The surface this nanobody covered lay on a GntR-family regulatory protein from Kibdelosporangium aridum. It took in parts of two helices, a little of a strand and several loops, including the tail of the chain, and it mixed exposed aromatic and aliphatic side chains with charged ones. Every statement about binding below is a prediction drawn from a computed structure, and nothing was measured.

Target sequence: MVLPRALYERVADDLAARITFGDIPPGTWLPGERDLAREYAVSPQTVHKAVGLLFEWRLVRTVRTKGALVLSLHE

Starting nanobody: QVQLVESGGGLVQAGGSLRLSCAASGYTDDIFLMGWFRQAPGKEREGVAAMLLSPGLILYADSVKGRFTISRDKGKNTVYLQMDSLKPEDTATYYCAALELVTGDGRRLHWGQGTQVTVSS

Computed backbone of the complex, before any changes:
């Protein structure tokens, strides 16, 4: 059963699919949180929470002062 | 050592269905993602469906949403891909993939040998 998902969870789900299937290339940085907020038409705080889920799901590694680095299925 | 064995491929008419299975064996405790990729001749390998085994998040490529369903056994050793409403464009070799967490932030990607799916008009 799938419960209704919060906005930040829906953003995370979409980013997770883009990462997992290669639309955001492995070994590259995610777009900045301001840019993602604009892309998804959500607040920067919503994006920040979404990126937190991507880290918990082991799809990105966060690097202080640089952002989130995309990991890939090819590594 | 992780090994992946796919099965269930074959030849089917457009509009038909197939069910793929992928059995994982060996040391599977650190597998955190299992999924399916496909590759048609002359094309790049592309993602189809994947599952993050904890928390059970399921991801689909846009081209298969509503037609394909990924699932797993409770034991986490086998994942399935139910493919319905098949189109000739779905013709490809389908590969099971598993992503293993290794020490540090390392990730190791495991592939099966592939199973052929051919959808005729």
């Amino acid at each position: 059963m799938v419960l209704p998902r919060a906005l930040y969870e829906r953003v995370a789900d979409d980013l997770a699919a883009r990462i997992t299937f290669g639309d955001i290339p492995p070994g590259t940085w995610l777009p900045g949180e301001r840019d993602l907020a604009r892309e998804y038409a959500v607040s920067p705080q919503t994006v920040h929470k979404a990126v937190g889920l991507l880290f918990e799901w082991r799809l990105v590694r966060t690097v202080r002062t640089k952002g989130a680095l995309v990991l890939s299925l090819h590594e | 050592q992780v090994q992946l064995v796919e099965s269930g491929g074959g030849l089917v008419q457009a509009g038909g269905s197939l069910r793929l299975s992928c059995a994982a064996s060996g040391y599977t405790d650190d597998i955190f993602l299992m999924g399916w990729f496909r590759q048609a001749p002359g094309k790049e390998r592309e993602g189809v469906a994947a599952m993050l085994l904890s928390p059970g998040l399921i991801l689909y490529a846009d081209s298969v949403k509503g037609r394909f369903t990924i699932s797993r056994d409770k034991g986490k050793n086998t994942v399935y891909l139910q493919m319905d409403s098949l189109k000739p464009e779905d013709t490809a070799t389908y590969y099971c993939a598993a992503l293993e967490l290794v020490t540090g932030d390392g990730r190791r990607l495991h592939w099966g040998q592939g199973t052929q799916v051919t959808v005729s008009s």

Residues are numbered sequentially along each chain, without an antibody numbering scheme. In the starting model, the binder's CDR2 loop lay against the target's Ala16, Ala17, Thr20, Phe21 and Trp57. CDR1 met target Arg58, and CDR3 reached Arg58, Arg61, Leu71 and Leu73. Each round made substitutions in the parent sequence, the best binder up to that point, and was compared with it.

The first round changed leucine 99 to phenylalanine in CDR3, and the predicted affinity improved. The leucine had rested on target Leu73, whereas the phenylalanine lay against Thr20. A broad ring can cover the methyl group of a threonine, which may explain the gain. Phe99 entered the parent sequence.

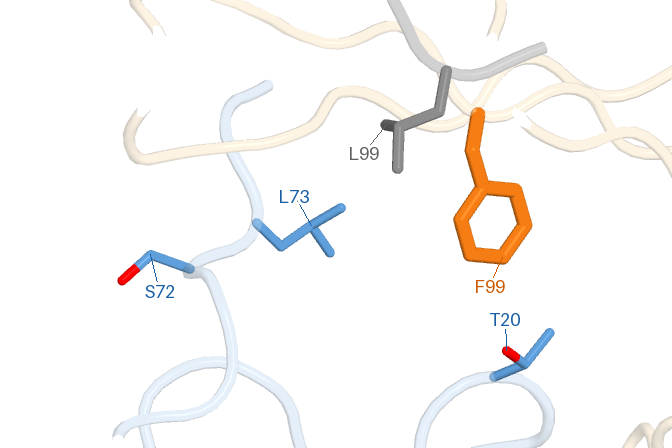
Leucine 99 to phenylalanine beside target Thr20, Ser72 and Leu73, with the old side chain gray, the new one orange and target residues blue. The close-ups each come from a single predicted structure, whose polar contacts are dashed; the description keeps to bonds found in a majority of the models.

The variant with aspartate 105 to tyrosine, also in CDR3, had lower predicted affinity than the parent sequence. The aspartate had grazed target Arg61, Leu71 and Ser72, while the tyrosine only brushed Arg58. The whole binder shifted: CDR1 settled on target Ala16 and Ala17, and binder Leu52, Pro55 and Leu57 all left Trp57. The ring was probably too bulky for this spot, and Asp105 stayed.

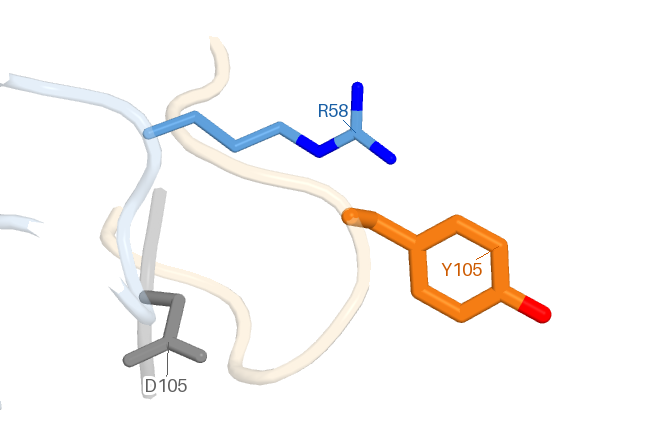
Aspartate 105 to tyrosine near target Arg58, with the old binder laid onto the new pose.

For the binder carrying phenylalanine 32 to tyrosine in CDR1, modelled association was on par with the parent sequence. Light contact with target Trp57, Arg58 and Leu59 became firmer packing on Arg58, and binder Arg107 gained contact with target Leu73. These additions brought no clear advantage, so the substitution was set aside.

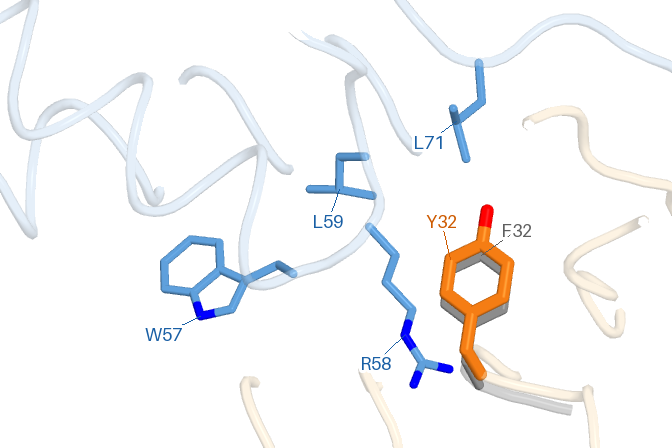
Phenylalanine 32 to tyrosine beside target Trp57, Arg58, Leu59 and Leu71.

The next sequence combined phenylalanine 32 to tyrosine with glycine 104 to aspartate and glycine 106 to threonine in CDR3, and was predicted to bind more tightly. Tyr32 touched the target only lightly, and Asp104 skimmed target Leu71 where glycine had made no lasting contact. Gly106 had brushed the target's tail, but Thr106 packed against Ser72 and His74 and hydrogen-bonded to His74. Binder Leu109 lost contact with target Leu73. Threonine, offering both a methyl and a hydroxyl, was a plausible contributor, though it was not tested alone. All three substitutions were kept.

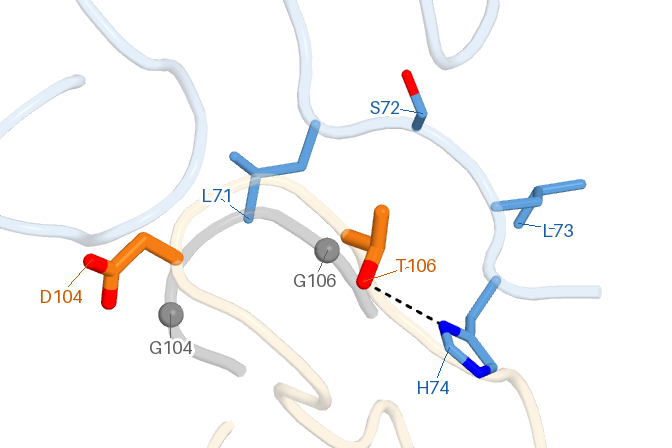
Glycine 106 to threonine and glycine 104 to aspartate beside target Leu71, Ser72, Leu73 and His74.

The aspartate 105 to serine mutant, frankly, looked like a wash in the prediction. In this parent, Asp105 formed a salt bridge with target Arg61 and a backbone hydrogen bond with Ser72. Serine gave up the salt bridge but kept the backbone bond and still lay against Arg61. Charge pairs near water often contribute little, which may have applied here. Asp105 was retained.

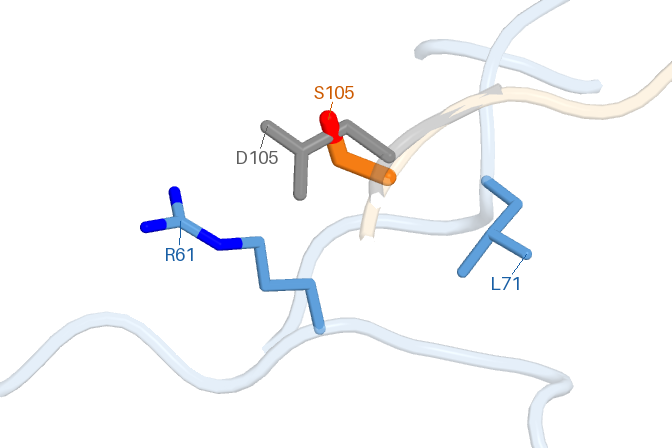
Aspartate 105 to serine near target Arg61 and Leu71.

For the phenylalanine 99 to histidine variant, computed affinity declined. The smaller, more polar ring held no steady contact where phenylalanine had covered target Thr20. The hydrogen bond to target His74 also passed from binder Thr106 to Arg108. Position 99 appeared to favor a large nonpolar side chain, and Phe99 stayed.

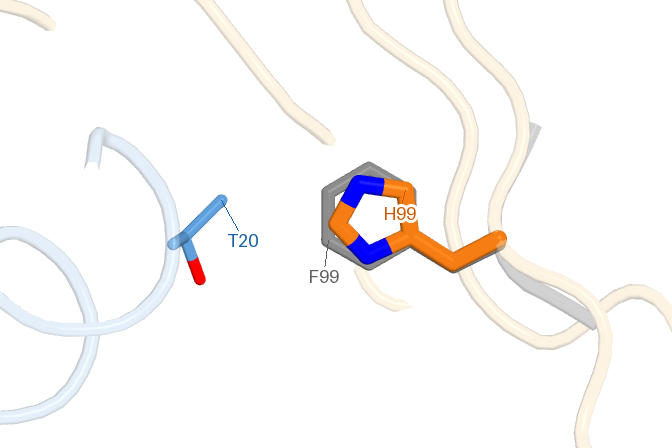
Phenylalanine 99 to histidine near target Thr20.

Changing proline 55 to alanine in CDR2 gave a predicted affinity similar to that of the parent sequence. Alanine lost the proline's packing on target Trp57, and binder Arg108 again replaced Thr106 as the partner of target His74. Binder Leu52 and Leu57 still covered the tryptophan, perhaps making the proline dispensable. The parent was unchanged.

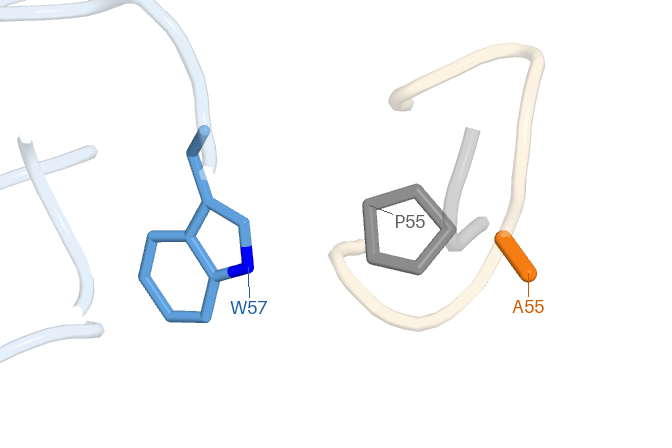
Proline 55 to alanine beside target Trp57.

With arginine 107 to glutamine in CDR3, modelled association was favored over the parent sequence. Both residues made backbone hydrogen bonds with target Ser72 and His74, but glutamine also packed on Leu71 and hydrogen-bonded to its backbone. Binder Leu109 regained contact with target Leu73. A neutral amide of this length seemed well placed to meet the target's exposed main chain, and Gln107 was carried forward.

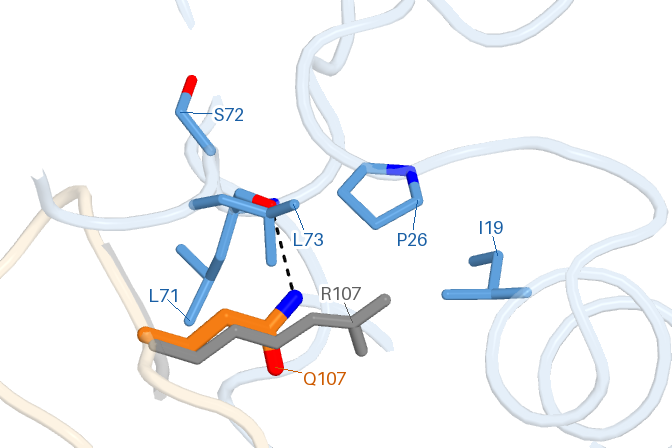
Arginine 107 to glutamine among target Ile19, Pro26, Leu71, Ser72 and Leu73.

The sequence containing leucine 57 to tyrosine in CDR2, with valine 102 to serine and glutamine 107 to lysine in CDR3, was predicted to bind far more loosely. In the parent, these binder positions had engaged target Trp57, His74 and the stretch from Leu71 to His74, respectively. The variant could not be placed reliably on the target, so its contacts were unknown and no single substitution could be blamed. None was kept.

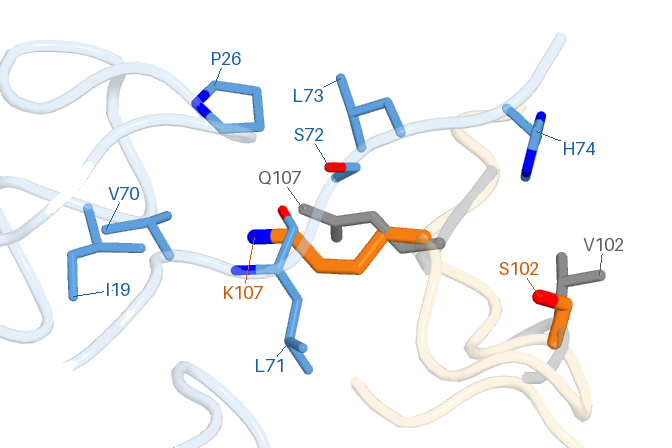
Glutamine 107 to lysine and valine 102 to serine, with target Ile19, Pro26 and Val70 through His74.

Aspartate 105 to serine, tried in the parent that now held Gln107, again looked like an even trade in the model. This time serine lost both the salt bridge and the packing with target Arg61, keeping only the backbone bond to Ser72. That strengthened the inference that the charge mattered little. Asp105 remained.

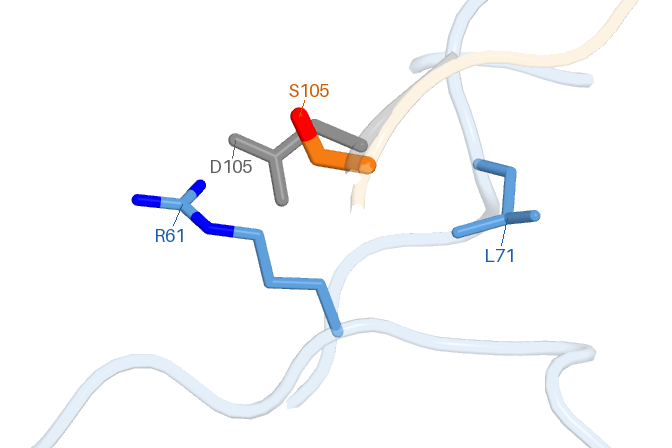
Aspartate 105 to serine in the Gln107 binder, near target Arg61 and Leu71.

For the glutamine 107 to serine variant, predicted affinity fell. The backbone bonds to target Ser72 and His74 survived, but both contacts with Leu71 disappeared, presumably because serine was too short. Elsewhere, binder Phe99 left target Thr20, binder Leu109 left Leu73, and Arg108 took over the His74 hydrogen bond from Thr106. Gln107 stayed.

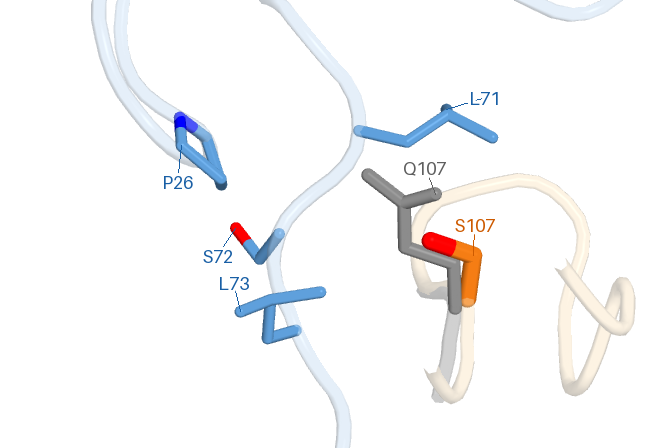
Glutamine 107 to serine beside target Pro26, Leu71, Ser72 and Leu73.

The variant with leucine 33 to isoleucine in CDR1 had higher computed affinity than the parent sequence. Both isomers packed on target Thr20. Binder Tyr32 now settled against target Arg58, while binder Leu109 lost Leu73. Branching closer to the backbone may have repositioned the loop, but the contacts did not clearly explain the gain. Ile33 was adopted.

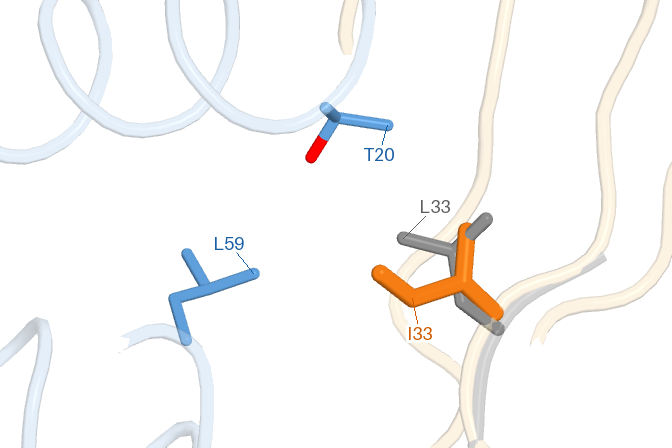
Leucine 33 to isoleucine beside target Thr20 and Leu59.

For the binder carrying leucine 52 to glutamine in CDR2, modelled association was disfavored relative to the parent sequence. Leucine had packed on target Trp57 and Leu59. Glutamine kept Trp57 and hydrogen-bonded to its backbone, but lost Leu59, while binder Ile33 and Pro55 came away from target Thr20 and Trp57, respectively. The new bond apparently could not repay the lost nonpolar packing, and Leu52 stayed.

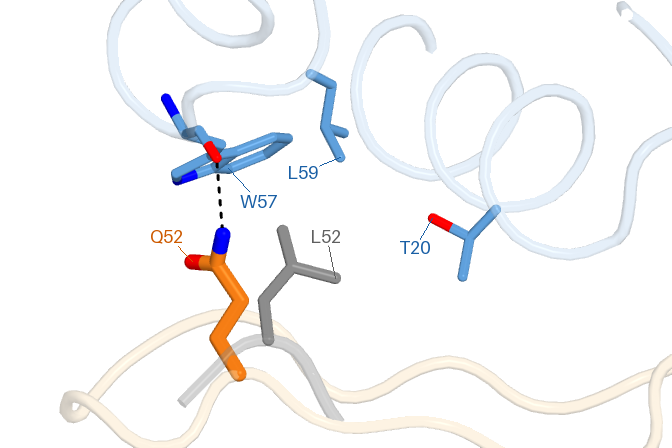
Leucine 52 to glutamine among target Thr20, Trp57 and Leu59.

The sequence returning aspartate 104 to glycine was predicted to bind about as tightly as the parent. Only glancing contacts with target Arg58 and Leu71 were lost. Together with the neutral result for Tyr32 alone, this pointed indirectly to Thr106 as the main source of the earlier combined gain. Asp104 was left in place.

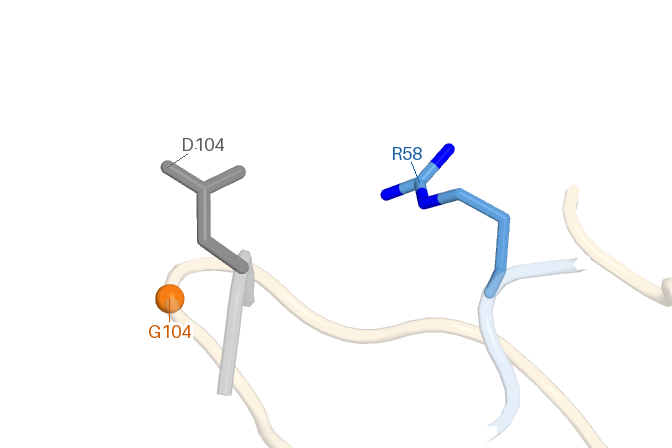
Aspartate 104 to glycine near target Arg58.

The tyrosine 32 to leucine mutant looked like a step backward in the prediction. Both side chains packed on target Arg58, so the contacts alone did not account for the decline. A flat ring can stack against arginine's guanidinium group as leucine cannot, which would also fit the similar showing of phenylalanine and tyrosine. Tyr32 was retained.

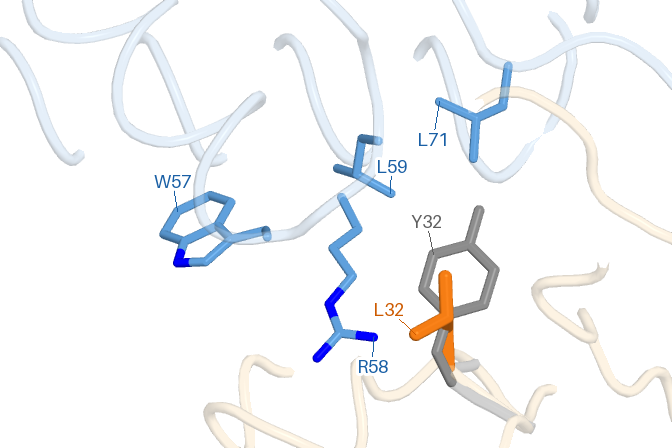
Tyrosine 32 to leucine beside target Trp57, Arg58, Leu59 and Leu71.

For the variant combining alanine 50 to tryptophan and leucine 57 to alanine in CDR2 with leucine 101 to phenylalanine in CDR3, predicted affinity dropped sharply. The original residues had packed on target Phe21, Trp57 and Arg58, respectively, and the variant had no trustworthy bound position. Crowding at Phe21 or thinner cover on Trp57 could have contributed, but the effects could not be separated. All three were discarded.

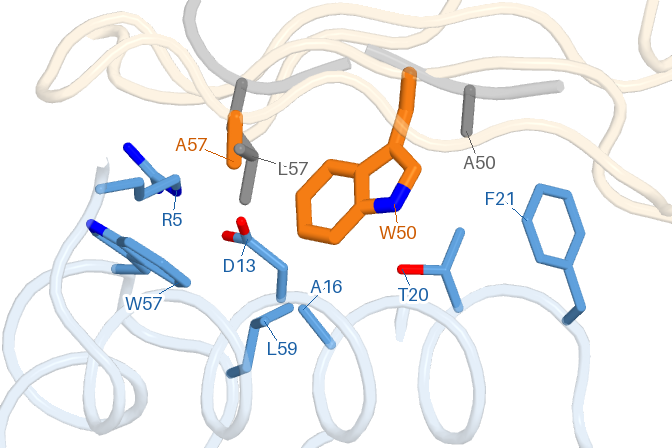
Alanine 50 to tryptophan and leucine 57 to alanine, with target Arg5, Asp13, Ala16, Thr20, Phe21, Trp57 and Leu59.

The best design overall was the one that adopted Ile33, and it also carried Tyr32, Phe99, Asp104, Thr106 and Gln107. Its predicted binding was far better than that of the starting nanobody, and its interface was modelled with confidence.

Final nanobody: QVQLVESGGGLVQAGGSLRLSCAASGYTDDIYIMGWFRQAPGKEREGVAAMLLSPGLILYADSVKGRFTISRDKGKNTVYLQMDSLKPEDTATYYCAAFELVTDDTQRLHWGQGTQVTVSS

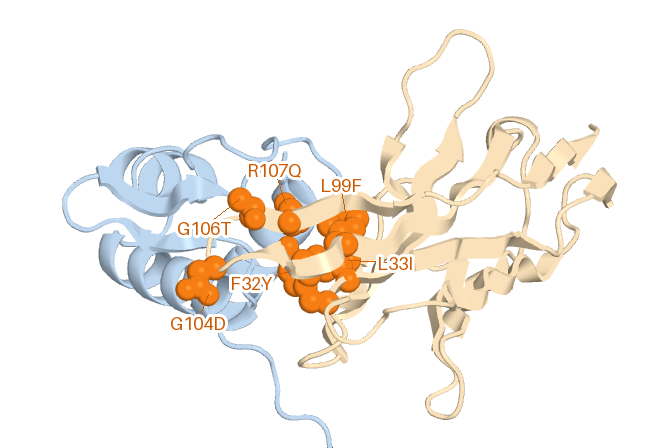
The final complex, with the target pale blue, the binder pale orange and side chains that differ from the start as orange spheres.

On this target, the predictions favored nonpolar cover over the helices: phenylalanine at binder position 99 and isoleucine at 33 against Thr20, and leucine at 52 against Trp57 and the target's Leu59. Binder Phe37, Ala50, Leu57 and Leu59 completed that cover, though none was varied alone. Target Arg58 was best met by an aromatic ring at position 32. Along the target's tail, the models favored CDR3 backbone hydrogen bonds to Ser72 and His74, glutamine at 107 to reach Leu71, and probably threonine at 106. Binder Pro55, Asp104 and the charge at 105 appeared optional. The predictions argued against tyrosine at 105, polar replacements at 52 or 99, leucine at 32 and serine at 107, and both attempts to replace three contacting residues at once fared far worse.